# A nanobody against a CXXX repeat peptide modification system protein

A tyrosine on one of the target's strands offered a binder both an aromatic face and a hydroxyl group. Nearby lay further strand residues, loops and a helical surface bearing acidic side chains. The target was a CXXX repeat peptide modification system protein from Bacillota, possibly a single domain of it.

Target sequence: MNVKKIGKVNIGEKRAMEKIYNKRAALDELIFTICKESSPELYKKVSDDLNNAINEYNNWWKNISEKYNWIIGKDEYLILDFNTCDVIVEKLNSCENKI

Starting nanobody: QVQLVESGGGLVQAGGSLRLSCTASGRTSSIDIVAWFRQAPGKERDRVSAIVISPGSTWYHDSVKGRFTISRDNAKNTVYLQMNSLKPEDTAVYYCAAILMRTTYEPLKFDYWGQGTQVTVSS

Structure prediction before any mutation:
Amino acid sequence: MNVKKIGKVNIGEKRAMEKIYNKRAALDELIFTICKESSPELYKKVSDDLNNAINEYNNWWKNISEKYNWIIGKDEYLILDFNTCDVIVEKLNSCENKI
Amino acid sequence: QVQLVESGGGLVQAGGSLRLSCTASGRTSSIDIVAWFRQAPGKERDRVSAIVISPGSTWYHDSVKGRFTISRDNAKNTVYLQMNSLKPEDTAVYYCAAILMRTTYEPLKFDYWGQGTQVTVSS
Repeated sequence: MNVKKIGKVNIGEKRAMEKIYNKRAALDELIFTICKESSPELYKKVSDDLNNAINEYNNWWKNISEKYNWIIGKDEYLILDFNTCDVIVEKLNSCENKI
Repeated sequence: QVQLVESGGGLVQAGGSLRLSCTASGRTSSIDIVAWFRQAPGKERDRVSAIVISPGSTWYHDSVKGRFTISRDNAKNTVYLQMNSLKPEDTAVYYCAAILMRTTYEPLKFDYWGQGTQVTVSS
């Protein structure tokens, strides 16, 4: 399959996303261990922090796409390769993903 | 590490509506794409709709466009498929499936699947 590369980000931009990704993953691990019923205030705090990390993730993509003027189809999405800093376009309607 | 559970299936008359839910549990923060598939008797499983969790891009198969709406609720780790104006042809087992966020490029593959929920549309 041919990889459709739309561009690259710089190392600082990649490191910013890595930080967001790691924070989101850590909060997801943490919230999984909290019983909402017995620790509702802690659950709410961690849930709020996770939602904020998700918003940071969304904002990173929005800002990066605006900076580089990347325009993709409504059935397309972007993937960042953390090793190469390449940004790759993939289509949601690919038939490769049949069962 | 991710489990998906569908709900909301059932029997409905043609022209009616149902809302399917796909609730994720486990390490859900890495879910990147959720899709709904359906399989009618004697047919292959076909993708009906998909959503990218961020930024929320959506896709619909032509046979359901305008009638079905995919959406998500981040707080509940749930993706919905609102199905309106149902037809007997929509009768199928509906499955949700997920792709995890990748930190290096690899071919796209739905590795996590729910058990399915039956939707039956009577005339």

All structures and effects described here came from computational prediction and may differ from real binding. Residues are numbered sequentially along each chain, not by an antibody scheme. Every replacement was made in the nanobody, and each candidate was compared with the current lead, initially the starting design.

## Ile31Leu + Tyr105Thr

Ile31Leu + Tyr105Thr was predicted to be deleterious, and the complex could not be modelled reliably. Ile31 in CDR1 had only grazed target Arg24, but Tyr105 in CDR3 had lain against target Val3, Ile79 and Ile88 and hydrogen-bonded to Glu90. Threonine's shorter reach was a plausible, though unisolated, cause.

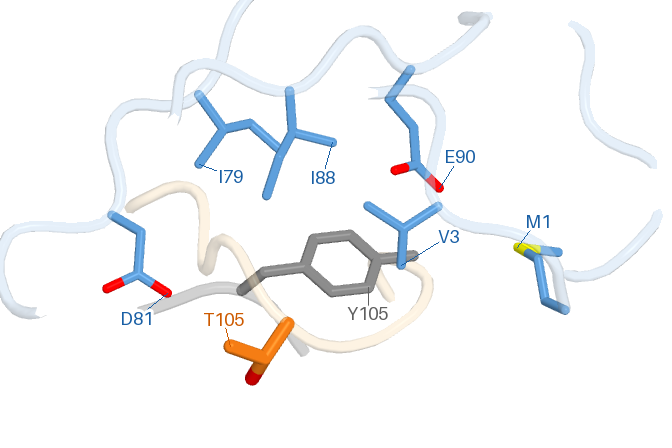
Tyr105Thr overlaid on the earlier pose near target Val3, Ile79, Ile88 and Glu90, with the old side chain gray, the new one orange and target residues blue. Dashes in these pictures mark polar contacts in a single prediction; the discussion ignores those that don't recur across predictions.

## Gly26Tyr

Gly26Tyr in CDR1 was predicted to be damaging. The glycine had just brushed target Phe32, and the candidate had no dependable pose. The ring may have lacked room, or the loop may have needed glycine's flexibility.

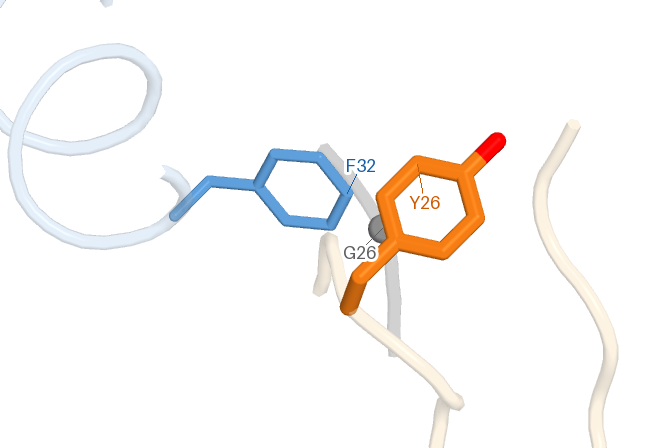
Gly26Tyr overlaid on the earlier pose beside target Phe32.

## Ser54Pro + Met101Pro + Thr104Gly

A strongly deleterious effect was predicted for Ser54Pro + Met101Pro + Thr104Gly, with no reliable pose. Ser54 in CDR2 had hydrogen-bonded to target Asn58. In CDR3, Met101 had rested against target Tyr21 and Tyr57, and Thr104 against Asp81 and Asn83. Besides removing these side chains, the replacements could have distorted both loops.

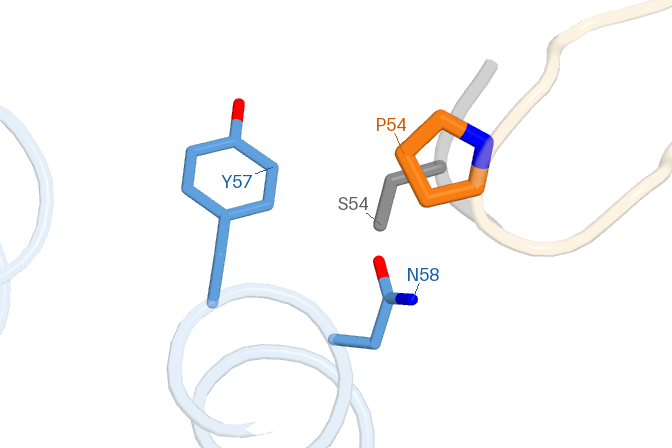
Ser54Pro with target Tyr57 and Asn58.

## Arg27Tyr + Leu108His

Arg27Tyr + Leu108His was predicted to be severely damaging, leaving the placement uncertain. Arg27 in CDR1 had formed a salt bridge with target Glu29, which tyrosine could not reproduce. Polar histidine replaced a CDR3 leucine that had contacted target Tyr77, Glu90 and Asn97. Either change could have contributed.

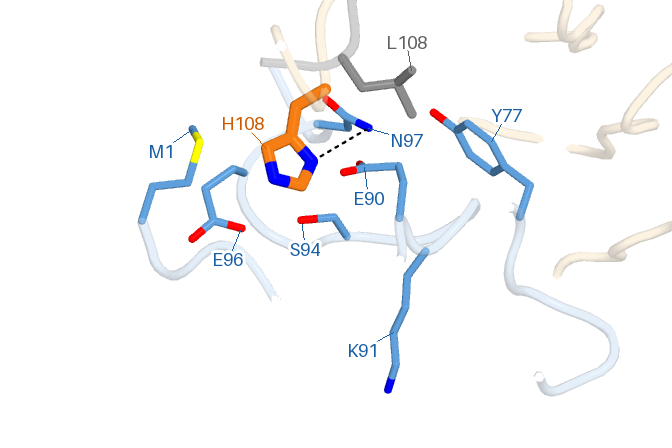
Leu108His with target Tyr77, Glu90 and Asn97.

## Arg102Pro

Arg102Pro was predicted to be deleterious and yielded no trustworthy pose. Proline could not supply the arginine's hydrogen bond to target Tyr77, and may also have strained CDR3.

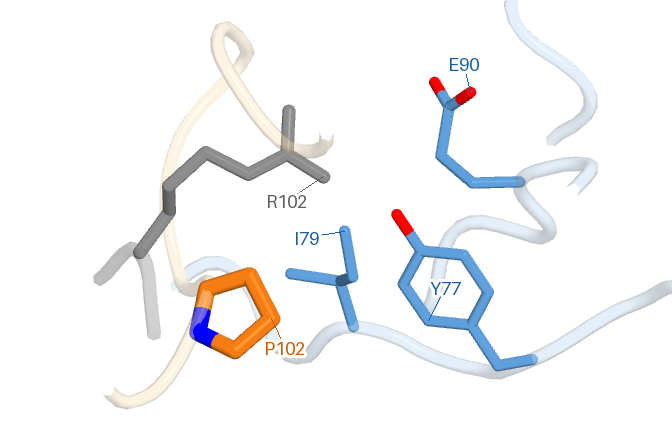
Arg102Pro with target Tyr77, Ile79 and Glu90.

## Lys109Tyr + Phe110Arg

For Lys109Tyr + Phe110Arg, the predicted effect was highly damaging, and no convincing complex emerged. Both CDR3 residues had only skimmed target Asn97, so direct contacts did not explain the result.

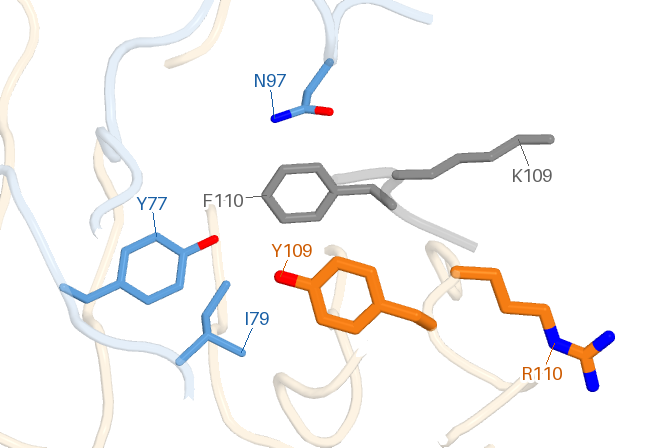
Lys109Tyr + Phe110Arg overlaid on the earlier pose near target Tyr77, Ile79 and Asn97.

## Lys109Leu

Lys109Leu alone was predicted to be strongly deleterious, again without a dependable pose. The lysine's marginal contact with target Asn97 hardly accounted for this; its charge or its influence on loop shape may have mattered.

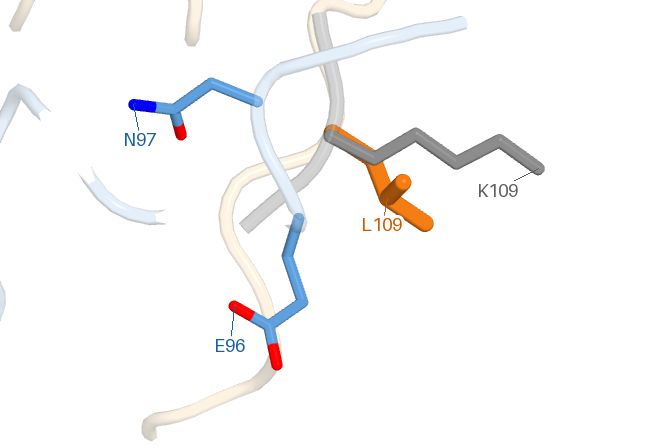
Lys109Leu with target Glu96 and Asn97.

## Ile33Trp

Ile33Trp in CDR1 was predicted to be neutral. Like isoleucine, tryptophan lay against target Tyr77 and Leu92, and it added a hydrogen bond to Tyr77. The site evidently had room for a larger side chain but did not reward it, and Ile33 stayed.

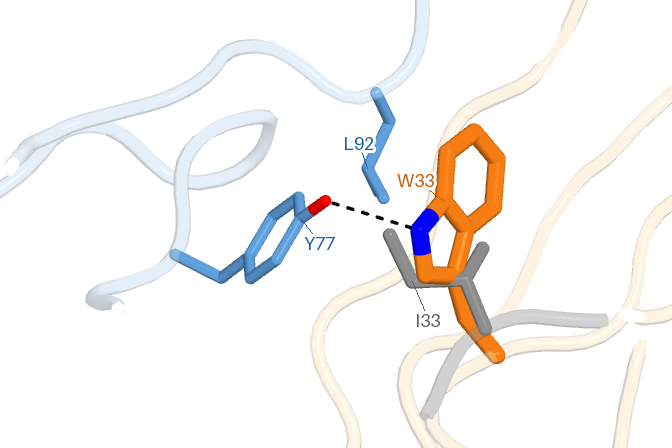
Ile33Trp with target Tyr77 and Leu92.

## Met101Leu

Met101Leu was predicted to be beneficial. Leucine preserved methionine's contacts with target Tyr21 and Tyr57 and also reached Arg24. Its branched, less flexible side chain probably fitted this helical patch more snugly. The candidate became the current lead.

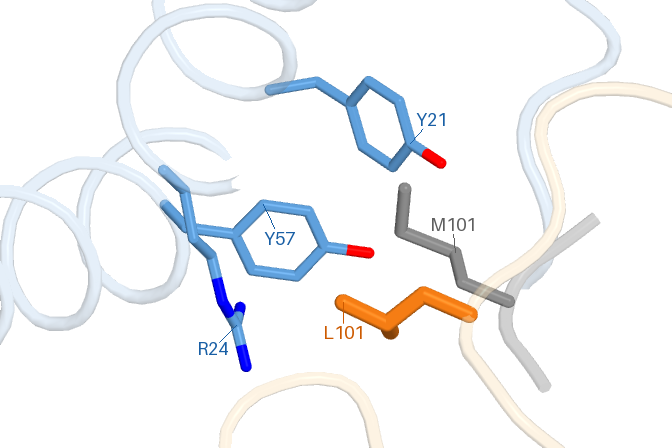
Met101Leu with target Tyr21, Arg24 and Tyr57.

## Asp32Phe + Val34Met + Thr104Gly

Asp32Phe + Val34Met + Thr104Gly was predicted to be deleterious. In CDR1, the new phenylalanine met target Tyr77, where aspartate had made no steady contact, while position 34 remained out of contact. Glycine gave up most of Thr104's packing against target Asp81. That loss, or a looser CDR3, may have outweighed the aromatic contact, and none of the replacements was kept.

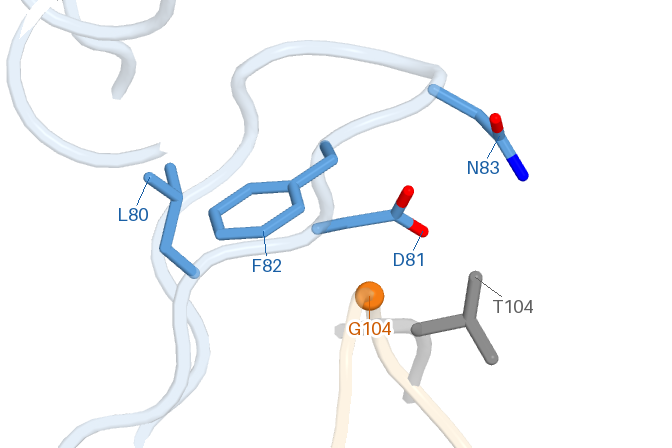
Thr104Gly with target Asp81, Phe82 and Asn83.

## Ser30Arg + Thr58Leu

The prediction for Ser30Arg + Thr58Leu was advantageous. Ser30 in CDR1 had hydrogen-bonded to target Asp28; arginine formed salt bridges with Asp28 and Glu29 and lay against Ala25, complementing the acidic helix. In CDR2, position 58 went from glancing contacts to a main-chain hydrogen bond with target Lys74. Their separate contributions were unknown, and both entered the current lead.

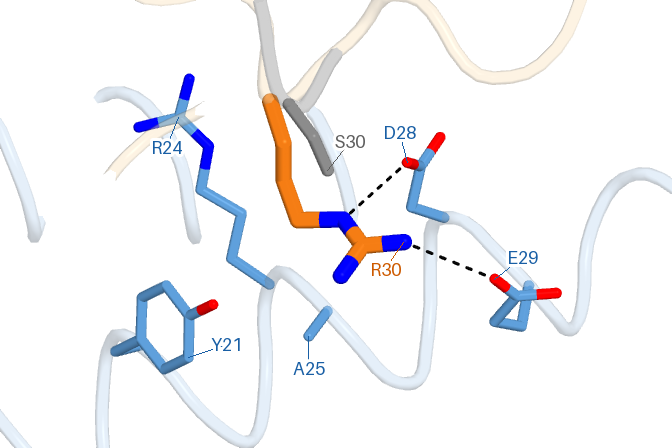
Ser30Arg with target Ala25, Asp28 and Glu29.

## Ser57Lys + Thr104Gly + Pro107Ser

Ser57Lys + Thr104Gly + Pro107Ser was predicted to be severely damaging and could not be placed with confidence. Ser57 in CDR2 had hydrogen-bonded to the backbone of target Glu76, a short-range role ill suited to lysine. Removing Thr104, which contacted target Asp81, and Pro107, which grazed Glu90, may also have loosened CDR3.

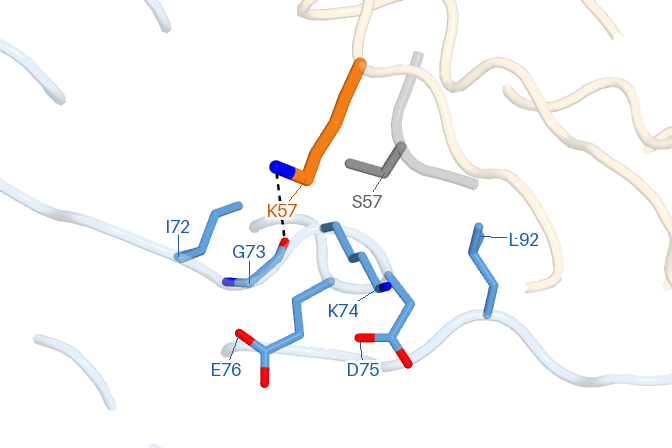
Ser57Lys with target Lys74, Asp75 and Glu76.

## Ser29Lys + Asp32Phe + Leu108Met

Ser29Lys + Asp32Phe + Leu108Met was predicted to be beneficial. In CDR1, lysine gave up serine's side-chain hydrogen bond to target Asp28, but its backbone bonded to Arg24 and Asp28, and its long chain reached Ile54 as well as Leu50. The new phenylalanine again met target Tyr77. Methionine settled against target Tyr77 and Leu92, where Leu108 had made only light contacts.

Broader nonpolar packing apparently compensated for the loss of binder Arg102's bonds to target Tyr77 and Glu90. All three replacements were carried forward, although none was tested alone.

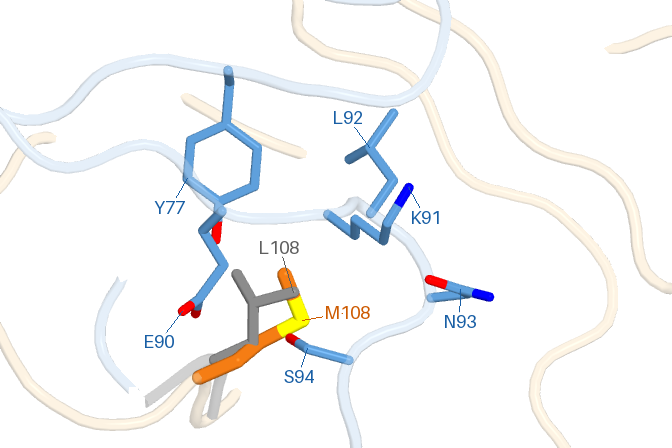
Leu108Met with target Tyr77, Glu90 and Leu92.

## Trp59Leu + Lys109Glu

A large deleterious effect was predicted for Trp59Leu + Lys109Glu. Trp59 in CDR2 had spanned target Asp75, Leu92 and Asn93. Leucine no longer reached Asp75, and binder Leu58 lost its backbone bond to target Lys74. Glutamate at 109 lost lysine's faint contact with target Glu96 and may have been repelled by it.

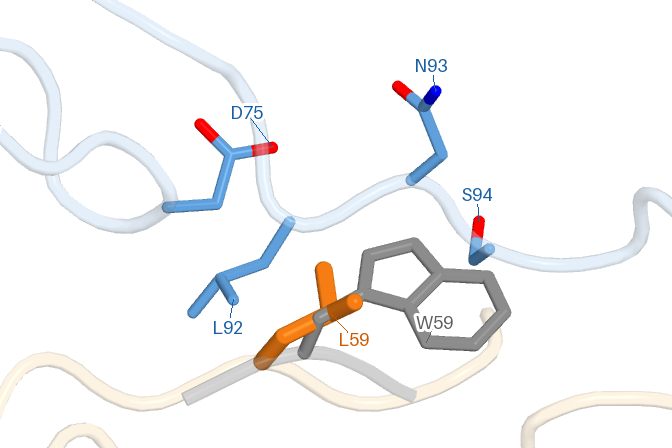
Trp59Leu with target Asp75, Leu92 and Asn93.

## Pro107Asn

Pro107Asn was predicted to be tolerated, with no clear gain. Proline's contact with target Met1 disappeared, and the hydrogen bond to target Asp81 passed from binder Tyr105 to Thr104. The exchanges seemed to balance, and the current lead kept its proline.

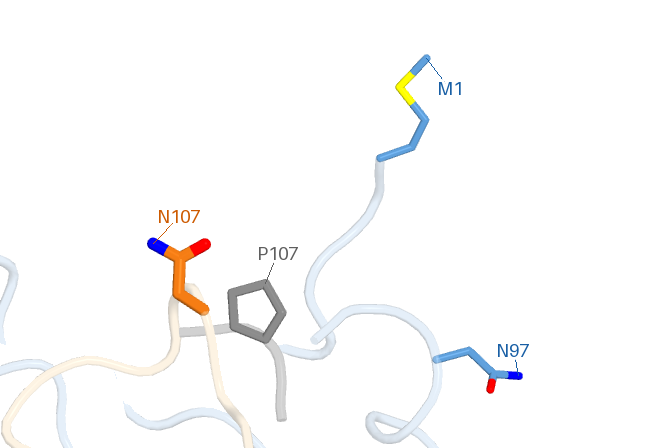
Pro107Asn with target Met1 and Asn97.

## Gly26Leu + Trp59Ser + Leu101Met

Gly26Leu + Trp59Ser + Leu101Met was predicted to be highly damaging. Leucine lost glycine's slight contact with target Phe32, serine retained only Leu92 among tryptophan's partners, and methionine no longer reached target Arg24. The nanobody shifted, breaking the salt bridge between its Arg27 and target Glu29. Reversing Met101Leu probably contributed, but the other replacements could have as well.

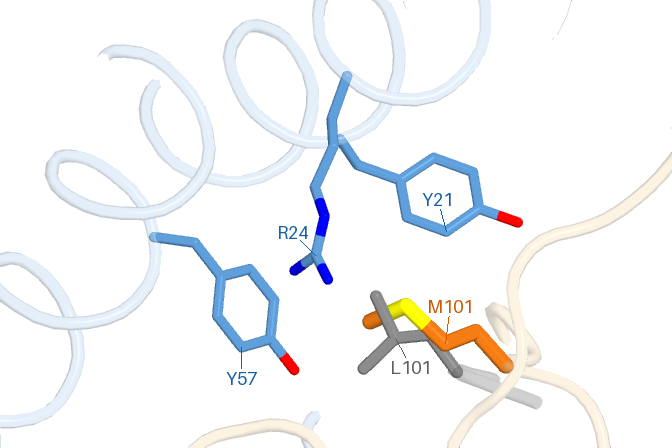
Leu101Met with target Tyr21, Arg24 and Tyr57.

## Arg27Asn + Arg30His + Lys109Asn

Arg27Asn + Arg30His + Lys109Asn was predicted to be strongly deleterious. Both CDR1 arginines had paired with the acidic helix. In a shifted pose, asparagine at 27 instead hydrogen-bonded to target Tyr77, histidine lay against Tyr77 and Ile79, and position 109 made no steady contact. Removing the positive charges may have released the loop from the helix.

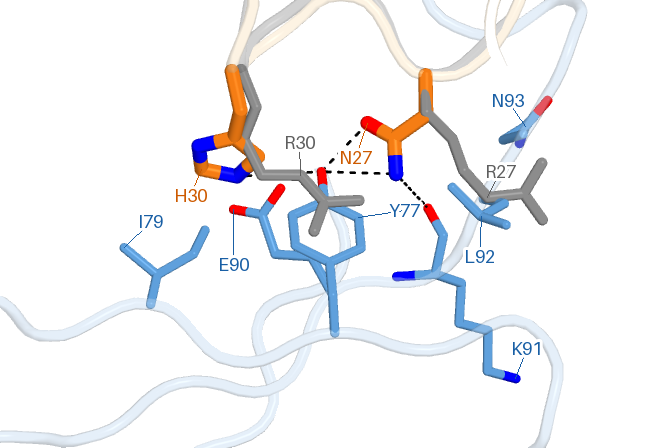
Arg27Asn and Arg30His near target Tyr77 and Ile79, with the old binder overlaid on the new pose.

## Arg27Ser

Arg27Ser was predicted to be damaging. Arginine had formed a salt bridge with target Glu29 and lain against target Phe32; serine scarcely reached either. Binder Arg30 also lost its salt bridge to target Asp28, suggesting that Arg27 helped position its neighbour. Arg27 was retained.

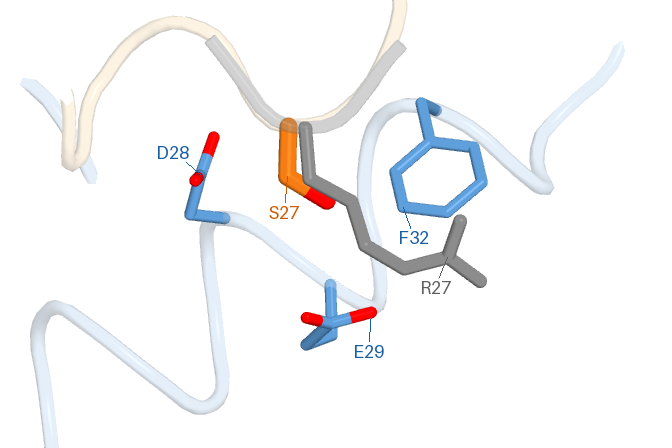
Arg27Ser with target Asp28, Glu29 and Phe32.

## What the target favored

The best design combined Ser29Lys + Ser30Arg + Asp32Phe + Thr58Leu + Met101Leu + Leu108Met. It was predicted to be far better than the starting nanobody, with a confidently modelled interface.

Final nanobody: QVQLVESGGGLVQAGGSLRLSCTASGRTKRIFIVAWFRQAPGKERDRVSAIVISPGSLWYHDSVKGRFTISRDNAKNTVYLQMNSLKPEDTAVYYCAAILLRTTYEPMKFDYWGQGTQVTVSS

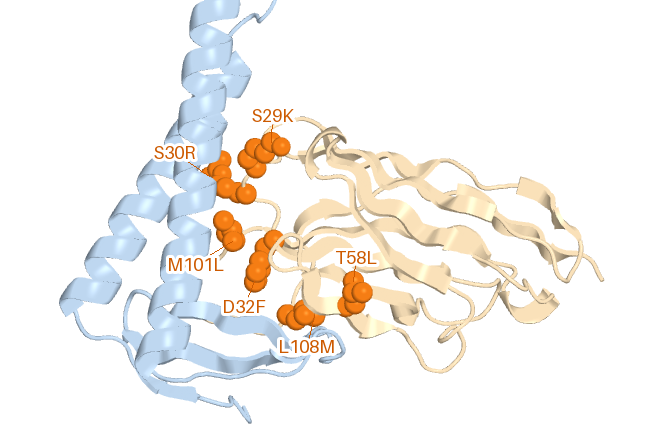
The final complex, with the target pale blue, the binder pale orange and side chains that differ from the start as orange spheres.

The predictions favored long, positive side chains facing the acidic helix: binder Arg27 and Arg30 against target Asp28 and Glu29, with Lys29 extending toward Leu50 and Ile54. Target Tyr77 and Leu92 suited a nonpolar cover, drawn from binder Phe32, Ile33, Val52, Trp59 and Met108. Leucine was preferred to methionine at 101, against target Tyr21, Arg24 and Tyr57. Binder Thr103 and Tyr105 made backbone hydrogen bonds with target Phe82 and Asp81, and the tyrosine combined nonpolar packing with a bond to Glu90. Serines at 54 and 57 supplied short polar links to target Asn58 and Glu76.

The predictions disfavored serine at 27, tyrosine at 26, proline at 102 and leucine at 109. Every candidate that shrank Trp59 or Tyr105, placed glycine at 104 or otherwise replaced Lys109 also fell behind, although always with accompanying changes. Even positions with little target contact, such as Gly26 and Lys109, appeared best left alone.